Biochemist: The target is a nucleotidyltransferase domain-containing protein from unclassified Clostridium, and the binder is a 69-residue minibinder.
Target sequence: MCELIPLKLADGTSINVSEYKISKLKRYLEIFPLIKSVDKVILFASALESRCREDSDIDFLFFYNDRKQFHHDMSYVLPNYFPESCYDDKLRFPTGSTSMSGAFADAQTKGVVIYKTPMKP
Starting binder sequence: MEREEKRVVFTLPDGSRPVVIMRSVNYGKGRRMYEIELPRLGKRELAEAFRQIFAYSDEVDRRRAEAAQ

Predicted complex (target, then binder):
């Protein structure tokens, strides 16, 4: 069991997250804007739930708008800013396009968008 | 649900041998998701892990595109 603590997002809204993960999540929120290819990031599963434990994972689903740029950003940018704190995390991303499916419905229905790059319709 | 997996073993300076696990999971409707399990790695190993992850995903995407013709 864990306490859920308010985490303020860049758009001014707040979400409740695991007390064990809030510091690491604050670091991710500082880093995501540096990864220009990321369209949005969904946080889901135990980091949002009061049944969490200290050894629970942080689960992310990444969406991107350019596969080659996403490859570059994850391979050459992210390790420069976050080399020691990505561990014990599960990363998921769709195949080969910026087009999104509902294949991970639980993440998209029960998860929280913690980062979204502004985009024009 | 179809899935395939690739594992990459690193040897760190302390002698430990962490394993990066990469999965390609078919969720139907022509959509595929990559799932990555990252162990504790240093900066150079993390960069190399991502290069291998994306090389793997490119190969999987190529094979699936050829099979769909």
């Amino acid at each position: 069991m864990c306490e859920l603590i308010p985490l303020k997002l860049a758009d001014g809204t707040s979400i409740n997250v695991s007390e064990y993960k809030i510091s690491k999540l604050k670091r991710y929120l500082e880093i995501f804007p540096l990864i220009k290819s990321v369209d949005k990031v969904i946080l889901f599963a135990s980091a949002l739930e009061s049944r969490c434990r200290e050894d629970s994972d942080i689960d992310f689903l990444f969406f991107y708008n350019d596969r080659k740029q996403f490859h570059h950003d994850m391979s050459y940018v992210l390790p420069n800013y976050f080399p020691e704190s990505c561990y014990d995390d599960k990363l998921r991303f769709p195949t080969g396009s910026t087009s999104m499916s509902g294949a991970f419905a639980d993440a998209q229905t029960k998860g929280v968008v913690i980062y979204k790059t502004p985009m024009k319709p | 649900m179809e899935r395939e997996e690739k594992r990459v073993v690193f040897t760190l300076p302390d002698g430990s041998r962490p394993v990066v696990i990469m999965r390609s999971v078919n969720y139907g409707k022509g959509r595929r998701m990559y799932e990555i399990e990252l162990p504790r790695l240093g900066k150079r190993e993390l960069a190399e892990a991502f290069r291998q992850i994306f090389a793997y995903s490119d190969e999987v995407d190529r094979r699936r595109a050829e099979a769909a013709q």
Every structure and every binding effect we discuss is computed, by scoring interfaces that a model generated; nothing here is measured. Take the first mutant, R64→K, near the end of the binder's helix 1. How would you classify it: affinity-enhancing, affinity-reducing or neutral?

Structural biologist: Affinity-enhancing, by prediction, so K64 enters the working design. The contacts don't explain it. R64 has no steady contact with the target, and neither does K64. Both side chains are long and positively charged, so the chemistry hardly changes. The only recorded difference is elsewhere, where the binder's Y34 no longer packs against the target's T95.

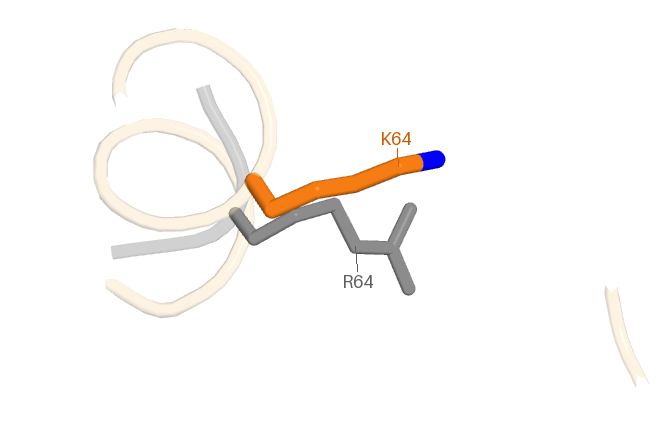
Close-up of the R64→K edit, old side chain gray and new one orange, with no target residue (blue) close enough to be drawn. The close-ups each come from a single predicted structure, whose polar contacts are dashed; the description keeps to bonds found in a majority of the models.

Biochemist: Now two edits in the loop between strand 3 and helix 1: L38→K with R40→H. What happens to binding?

Structural biologist: It likely goes down, and the working design stays as it was. L38 packs on the target's L91 and pairs backbone to backbone with D89. K38 gives up both, and its side chain instead hydrogen-bonds to the backbone of Y87 and rests on that ring. R40 moves from Y87 to S85 when it becomes histidine. A likely reason is that a charged lysine replaces a greasy contact with L91, though the two edits can't be separated here.

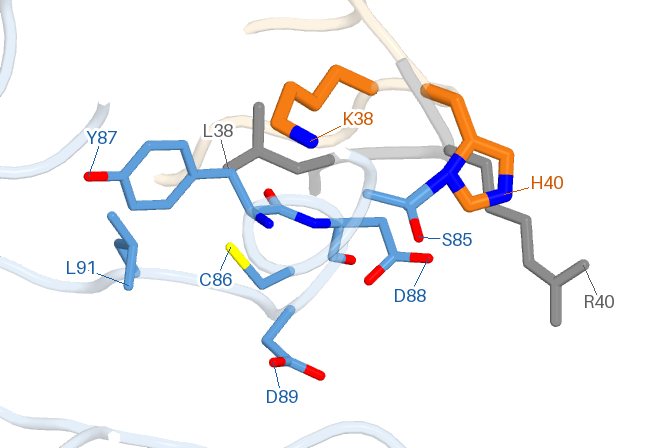
Close-up of the L38→K and R40→H edits, with target residues S85, C86, Y87, D88, D89 and L91.

Biochemist: Next, R31→K in strand 3, paired with L41→D in the loop. Is this mutant a stronger binder?

Structural biologist: No, it's predicted to be a much weaker one, and it is set aside. In the working design R31 hydrogen-bonds to the target's S101 and packs against it, while L41 only grazes Y87. With both edits in, the model finds no placement it can trust, so there are no new contacts to read. R31→K keeps the positive charge, whereas L41→D puts a negative charge where a nonpolar side chain was. That second change may be the more disruptive, but nothing isolates it.

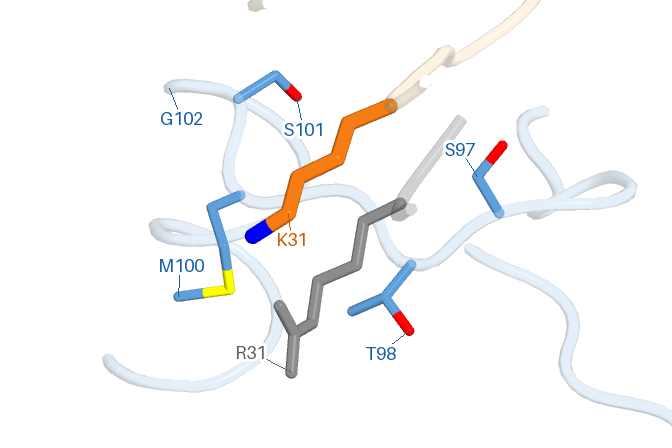
Close-up of the R31→K edit, with target residues S97, T98, M100, S101 and G102.

Biochemist: Thinking about N26→D, in strand 2 of the binder. Worth it?

Structural biologist: Probably, yes. A gain in binding is predicted, and D26 is carried forward. Neither N26 nor D26 has a steady contact with the target, so any benefit is indirect. Three contacts appear elsewhere: Y34 on the target's T95, L38 on C86, and F54 on R67. The edit adds a negative charge, but the contacts don't show how that would lead to the gain.

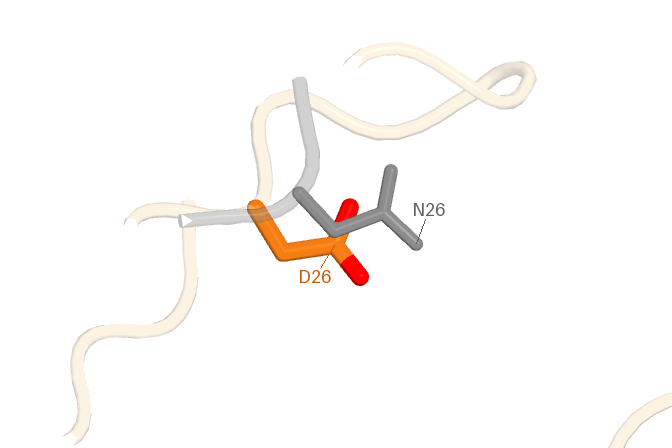
Close-up of the N26→D edit, with no target residue close enough to be drawn.

Biochemist: Two edits in strand 3 now, E35→L and E37→Q. How do you classify the pair?

Structural biologist: Affinity-enhancing, by prediction, and both join the working design. E35 packs on the target's K90 and R92 and forms a salt bridge with R92. L35 loses the salt bridge but still packs on both residues. Q37 goes on packing against K90, as E37 did, without the charge. Elsewhere, Y27 picks up M100, and the binder's R23 no longer sits close to the like-charged K90. My inference is that nonpolar packing on the long side chains of K90 and R92 can outweigh one salt bridge, but the edits were made together and share the credit.

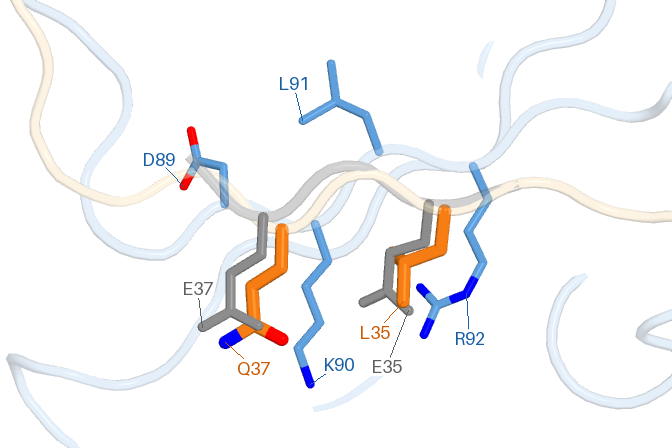
Close-up of the E35→L and E37→Q edits, with target residues D89, K90, L91 and R92.

Biochemist: Staying in strand 3, I36→P, together with S57→A in helix 1. What happens to binding?

Structural biologist: It likely goes up, so P36 and A57 are carried forward. That isn't obvious from the edited positions. I36 pairs backbone to backbone with the target's L91 and packs on it; P36 loses that hydrogen bond, as proline has no backbone N–H to offer, and packs on F93. S57 hydrogen-bonds to R67, which alanine can't do, though A57 still packs on F93. The compensation may lie elsewhere: R32 gains a backbone hydrogen bond to T95, and L46 now reaches P83 and Y87. Which edit helps, the pair can't tell us.

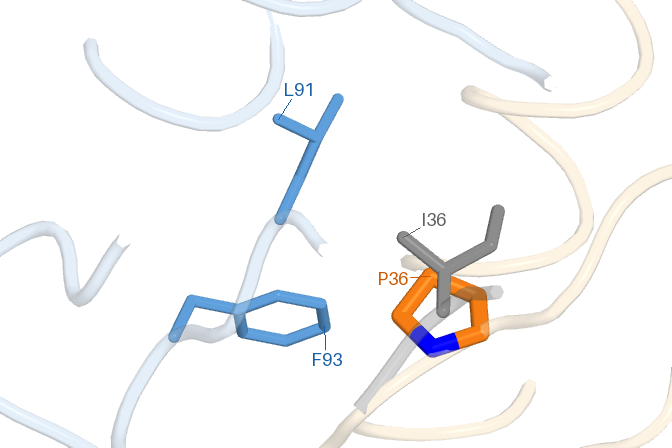
Close-up of the I36→P edit, with target residues L91 and F93.

Biochemist: Then L38→W in the loop, with A57→D in the helix. Is that a stronger binder?

Structural biologist: No, it's predicted to be far weaker, and the working design keeps L38 and A57. On paper the new contacts look good. W38 packs on the target's C86 and Y87, which L38 only brushes, and D57 forms a salt bridge with R67 plus a hydrogen bond to T95. Against that, A57's packing on F93 goes, as does I53's, and R32 loses its backbone hydrogen bond to T95. Perhaps a charge at 57 costs nonpolar contact around F93, but those losses don't clearly account for so large a drop.

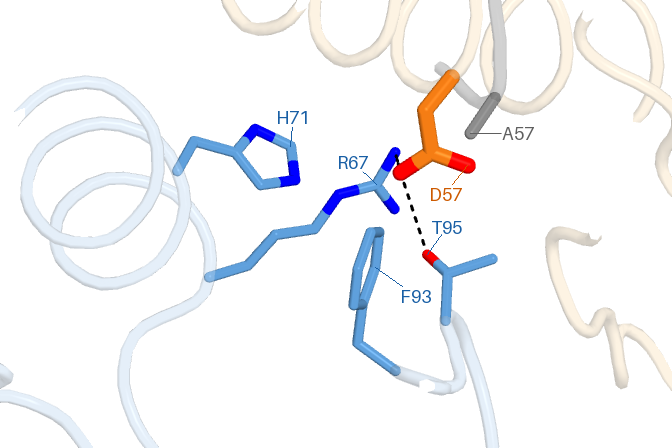
Close-up of the A57→D edit, with target residues R67, H71, F93 and T95.

Biochemist: Thinking about L35→E, which puts the original glutamate back, plus F50→L in helix 1. Worth it?

Structural biologist: Probably not; binding is predicted to fall, and neither edit is kept. E35 recovers its salt bridge with the target's R92 and still packs on K90 and R92. L50 packs on S75, L78 and P79, where F50 packs on S75 and C86. Elsewhere P36 lets go of F93 and L46 lets go of Y87. Leucine is smaller than phenylalanine and has no ring, so it may fill the helix side less well. The regained salt bridge doesn't rescue the pair.

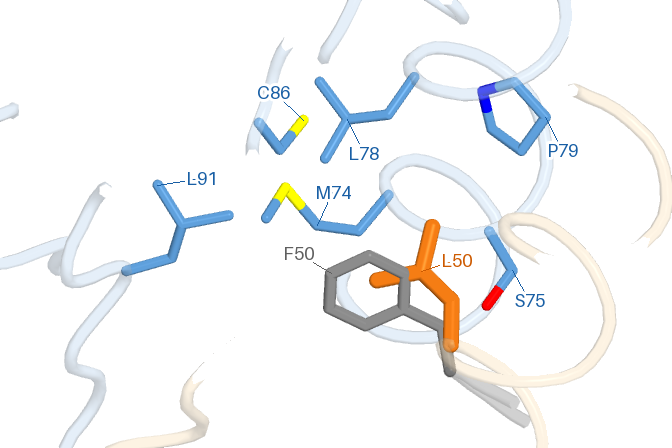
Close-up of the F50→L edit, with target residues M74, S75, L78, P79, C86 and L91.

Biochemist: R32→L in strand 3 and L46→I in helix 1. Classify that one.

Structural biologist: Affinity-reducing, and strongly so by prediction; the working design stands. R32 makes two kinds of backbone hydrogen bond with the target's T95, and L32 makes neither, packing on P94 and M100 instead. L46 covers P79, P83, C86 and Y87, while I46 reaches only L78 and P79. The whole binder also shifts on the target, and M33 loses L61 and R92. Isoleucine is as greasy as leucine but branches differently, so shape may matter at 46. The shared shift keeps us from assigning blame.

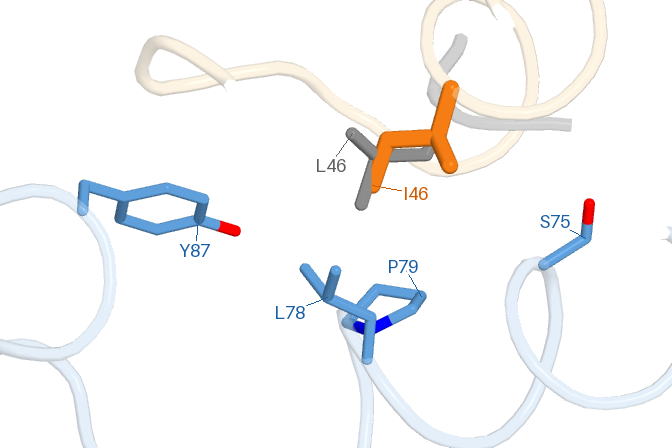
Close-up of the L46→I edit, the old binder laid onto the new pose, with target residues S75, L78, P79 and Y87.

Biochemist: A single edit in strand 3, Y34→V. What happens to binding?

Structural biologist: It likely goes down, by a wide margin, so Y34 stays. V34 keeps the backbone pairing with the target's F93 and the packing on it, and even adds T95. What goes is the aromatic ring and its hydroxyl. Y27 also loses F104, and R32 its backbone hydrogen bond to T95. The edit stands alone, so the predicted loss belongs to it, and a likely reason is that valine is too small to replace tyrosine.

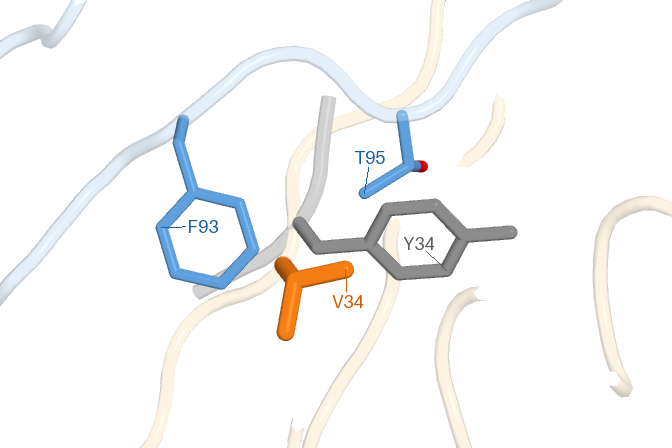
Close-up of the Y34→V edit, with target residues F93 and T95.

Biochemist: Y56→W, in helix 1. Is this mutant a stronger binder?

Structural biologist: No, a much weaker one is predicted, and Y56 is retained. Neither Y56 nor W56 has a steady contact with the target. Elsewhere the changes are mixed: R32 swaps its backbone hydrogen bond to T95 for another hydrogen bond and some packing there, L35 loses K90, and K43 loses P83. Tryptophan is bulkier than tyrosine, but the contacts don't explain a drop this large.

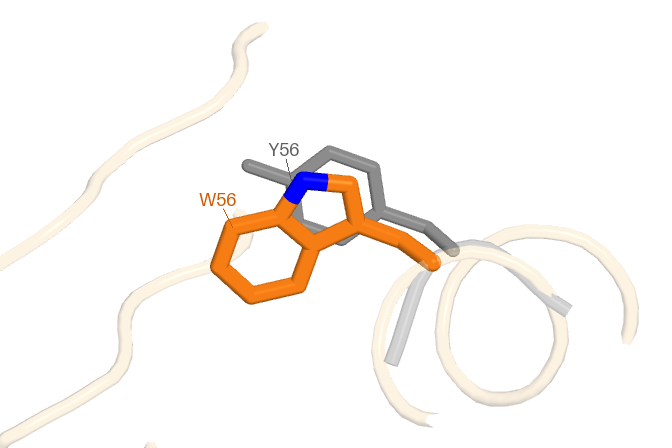
Close-up of the Y56→W edit, with no target residue close enough to be drawn.

Biochemist: Thinking about K43→T with L46→Y, both in helix 1. Worth it?

Structural biologist: Probably not; binding is predicted to fall steeply, and the working design is unchanged. K43 packs on the target's P83, and L46 on P79, P83, C86 and Y87. The model gives no reliable pose for the mutant, so what T43 and Y46 would touch is unknown. Tyrosine is larger than leucine and carries a polar hydroxyl, which may not suit that nonpolar patch.

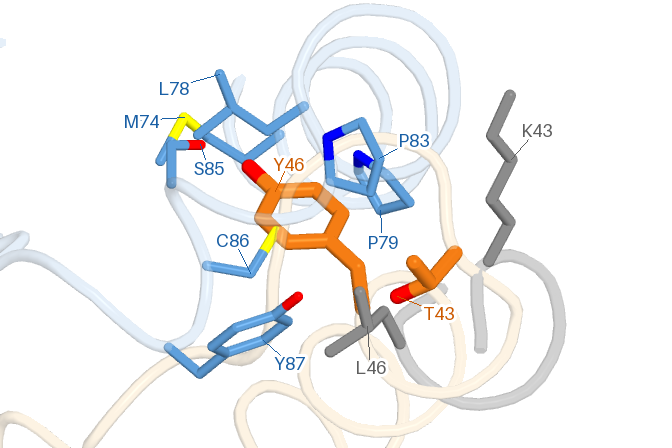
Close-up of the K43→T and L46→Y edits, the variant laid onto the earlier design's pose, with target residues M74, L78, P79, P83, S85, C86 and Y87.

Biochemist: L46→Y again, this time with R51→Y, further along the same helix. How do you classify it?

Structural biologist: Affinity-reducing, again with a large predicted drop, and it goes no further. R51 only skims the target's S75, so L46 is the larger contact being altered. Once more the model can't place the mutant dependably. L46→Y has now done badly with two different partners, which points towards it without proving it, since it is never tried alone.

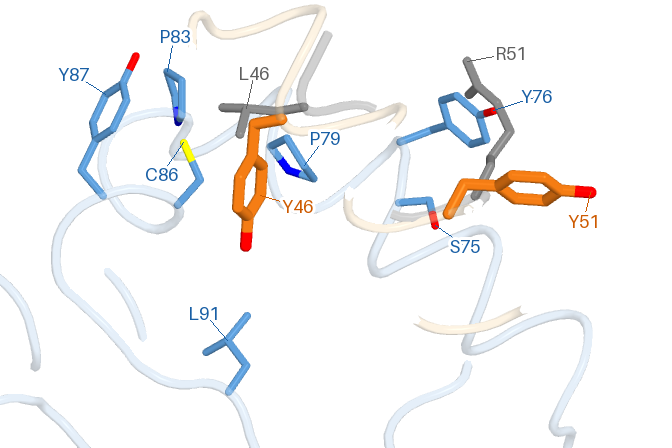
Close-up of the L46→Y and R51→Y edits, with target residues S75, Y76, P79, P83, C86, Y87 and L91.

Biochemist: R32→S in strand 3 with F50→R in helix 1. What happens to binding?

Structural biologist: It likely goes down, and far down, so both original residues stay. R32 holds the target's T95 through its backbone, and F50 packs on S75 and C86. No convincing pose emerges for the mutant. The plainest suspicion is F50→R, which swaps an aromatic ring for a charged chain, but R32→S came with it and may contribute.

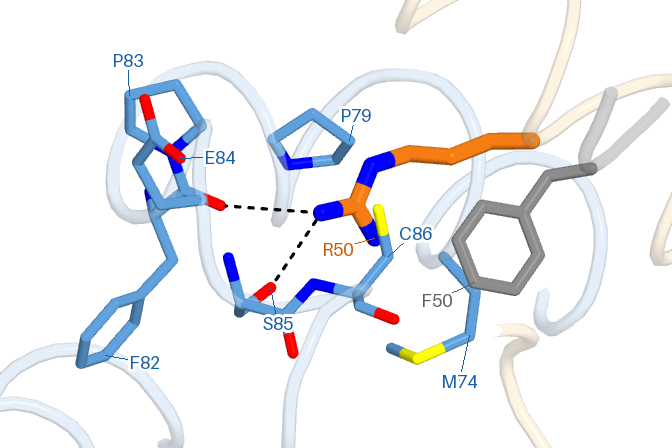
Close-up of the F50→R edit, with target residues M74, P79, F82, P83, E84, S85 and C86.

Biochemist: Back to the loop, with R40→Y by itself. Is it a stronger binder?

Structural biologist: No, it's predicted to be much weaker, and R40 remains. R40 packs on the target's Y87. For Y40 the model offers no pose worth interpreting. The edit removes a flexible, positively charged side chain and puts in a rigid ring, so arginine's length or charge may matter here. Being a single edit, it does tie the predicted loss to this position.

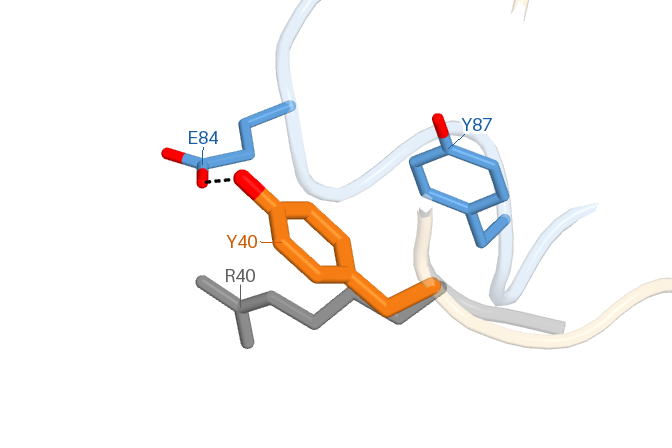
Close-up of the R40→Y edit, with target residues E84 and Y87.

Biochemist: Thinking about Y34→F in strand 3, with P39→A in the loop. Worth it?

Structural biologist: Probably not; a large fall in binding is predicted, and the working design keeps both residues. F34 retains the backbone pairing with the target's F93 and the packing on it, and A39 grazes Y87 just as P39 does. Elsewhere R32 loses its backbone hydrogen bond to T95, and L46 loses Y87. Phenylalanine keeps the ring and lacks only the hydroxyl, so that group may matter, but P39→A could equally be at fault.

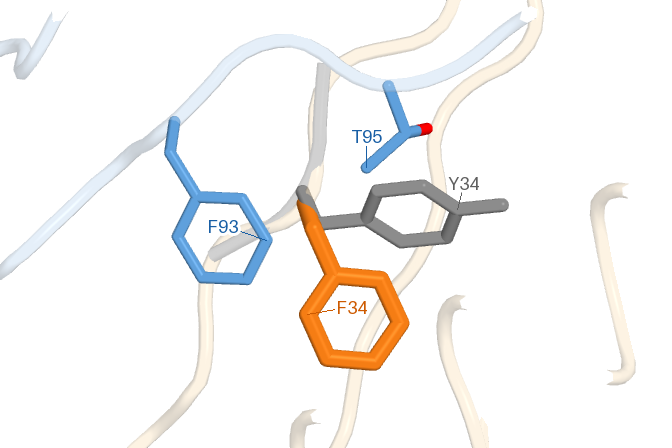
Close-up of the Y34→F edit, with target residues F93 and T95.

Biochemist: A47→P and D61→I, both in helix 1. Classify the pair.

Structural biologist: Affinity-reducing, with a large predicted loss, so neither is adopted. A47 packs on the target's P79, whereas P47 meets S75. D61 has a salt bridge with R67 and a hydrogen bond to T95; I61 has no steady contact at all. The binder also shifts on the target. Proline tends to disrupt helices and isoleucine can't pair with R67's charge, so either edit could be costly.

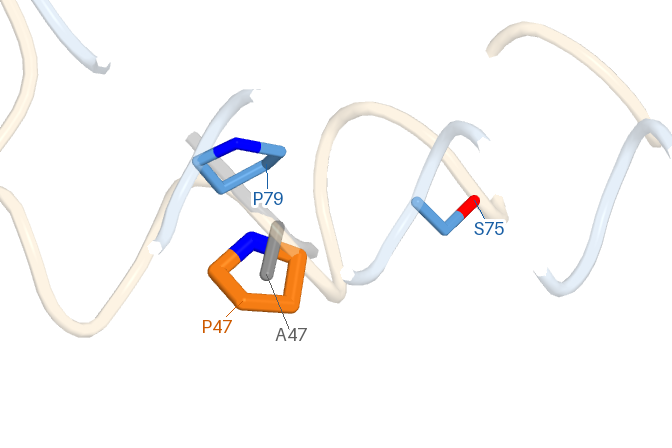
Close-up of the A47→P edit, with target residues S75 and P79.

Biochemist: And L38→R in the loop, alone. What happens to binding?

Structural biologist: It likely goes down, again by a lot, and L38 stays. L38 touches the target's C86 and Y87 only lightly, yet the model can't settle on a pose for R38. A long charged chain may sit poorly where a nonpolar one was. This is the one edit at 38 tried by itself, so here the predicted loss does belong to the position.

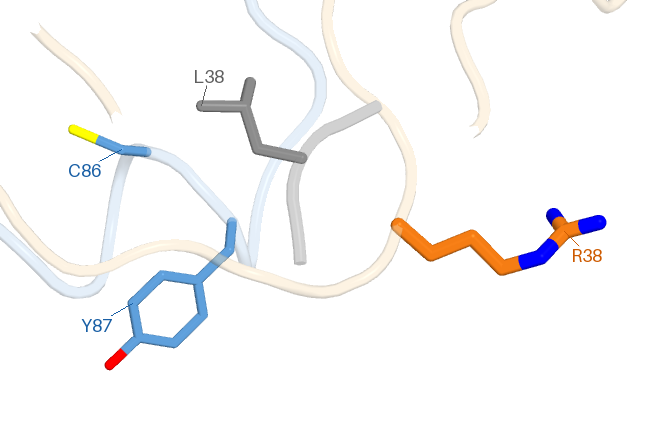
Close-up of the L38→R edit, the variant laid onto the earlier design's pose, with target residues C86 and Y87.

Biochemist: That was the last mutant. Where does the working design end up?

Structural biologist: The best design is the one reached with I36→P and S57→A. It carries N26→D, E35→L, I36→P, E37→Q, S57→A and R64→K, and it is predicted to bind far better than the start.
Final binder sequence: MEREEKRVVFTLPDGSRPVVIMRSVDYGKGRRMYLPQLPRLGKRELAEAFRQIFAYADEVDRRKAEAAQ

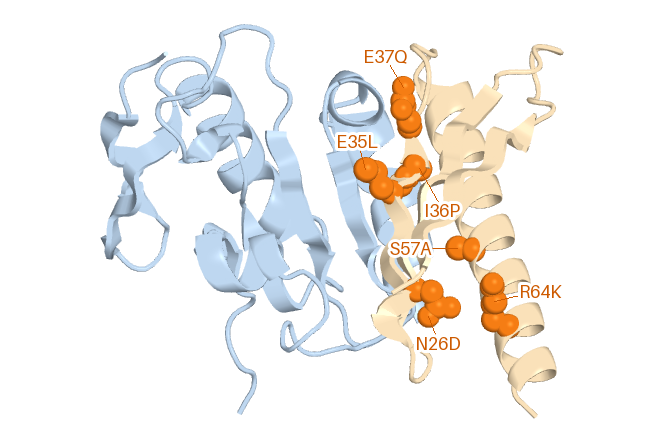
The whole final complex, target pale blue and binder pale orange, with the side chains that differ from the start as orange spheres.

Biochemist: So what does this target want from a binder?

Structural biologist: The predictions favor two surfaces working together. The first is strand 3, lying along the target's strand residues. R32 and Y34 pair through their backbones with T95 and F93. Keep tyrosine at 34: valine alone is predicted to cost a lot, and phenylalanine also fails, though alongside P39→A. Keep arginine at 32, with the caution that leucine and serine were each tried only with a helix edit. At 35, a nonpolar side chain over K90 and R92 looks better than glutamate, although both tests of that included a second edit.

The second surface is helix 1. L46 wants to stay leucine against P79, P83, C86 and Y87, since isoleucine and tyrosine both do badly, always in company. F50 wants its large aromatic ring; leucine and arginine lose out, also in company. I53 and F54 add nonpolar contact, chiefly around F93, and were never varied. Near R67, D58 and D61 supply the negative charge. A small alanine at 57 is in the best design, while aspartate there fell along with L38→W.

In the loop, keep leucine at 38, where lysine, tryptophan and arginine all fall, and arginine at 40, where tyrosine alone falls sharply. Avoid charge in the greasy patches and proline within the helix, the latter judged from one paired mutant. And don't ignore residues away from the interface: edits at 26, 56 and 64 all change the predicted binding, for reasons the contacts don't reveal.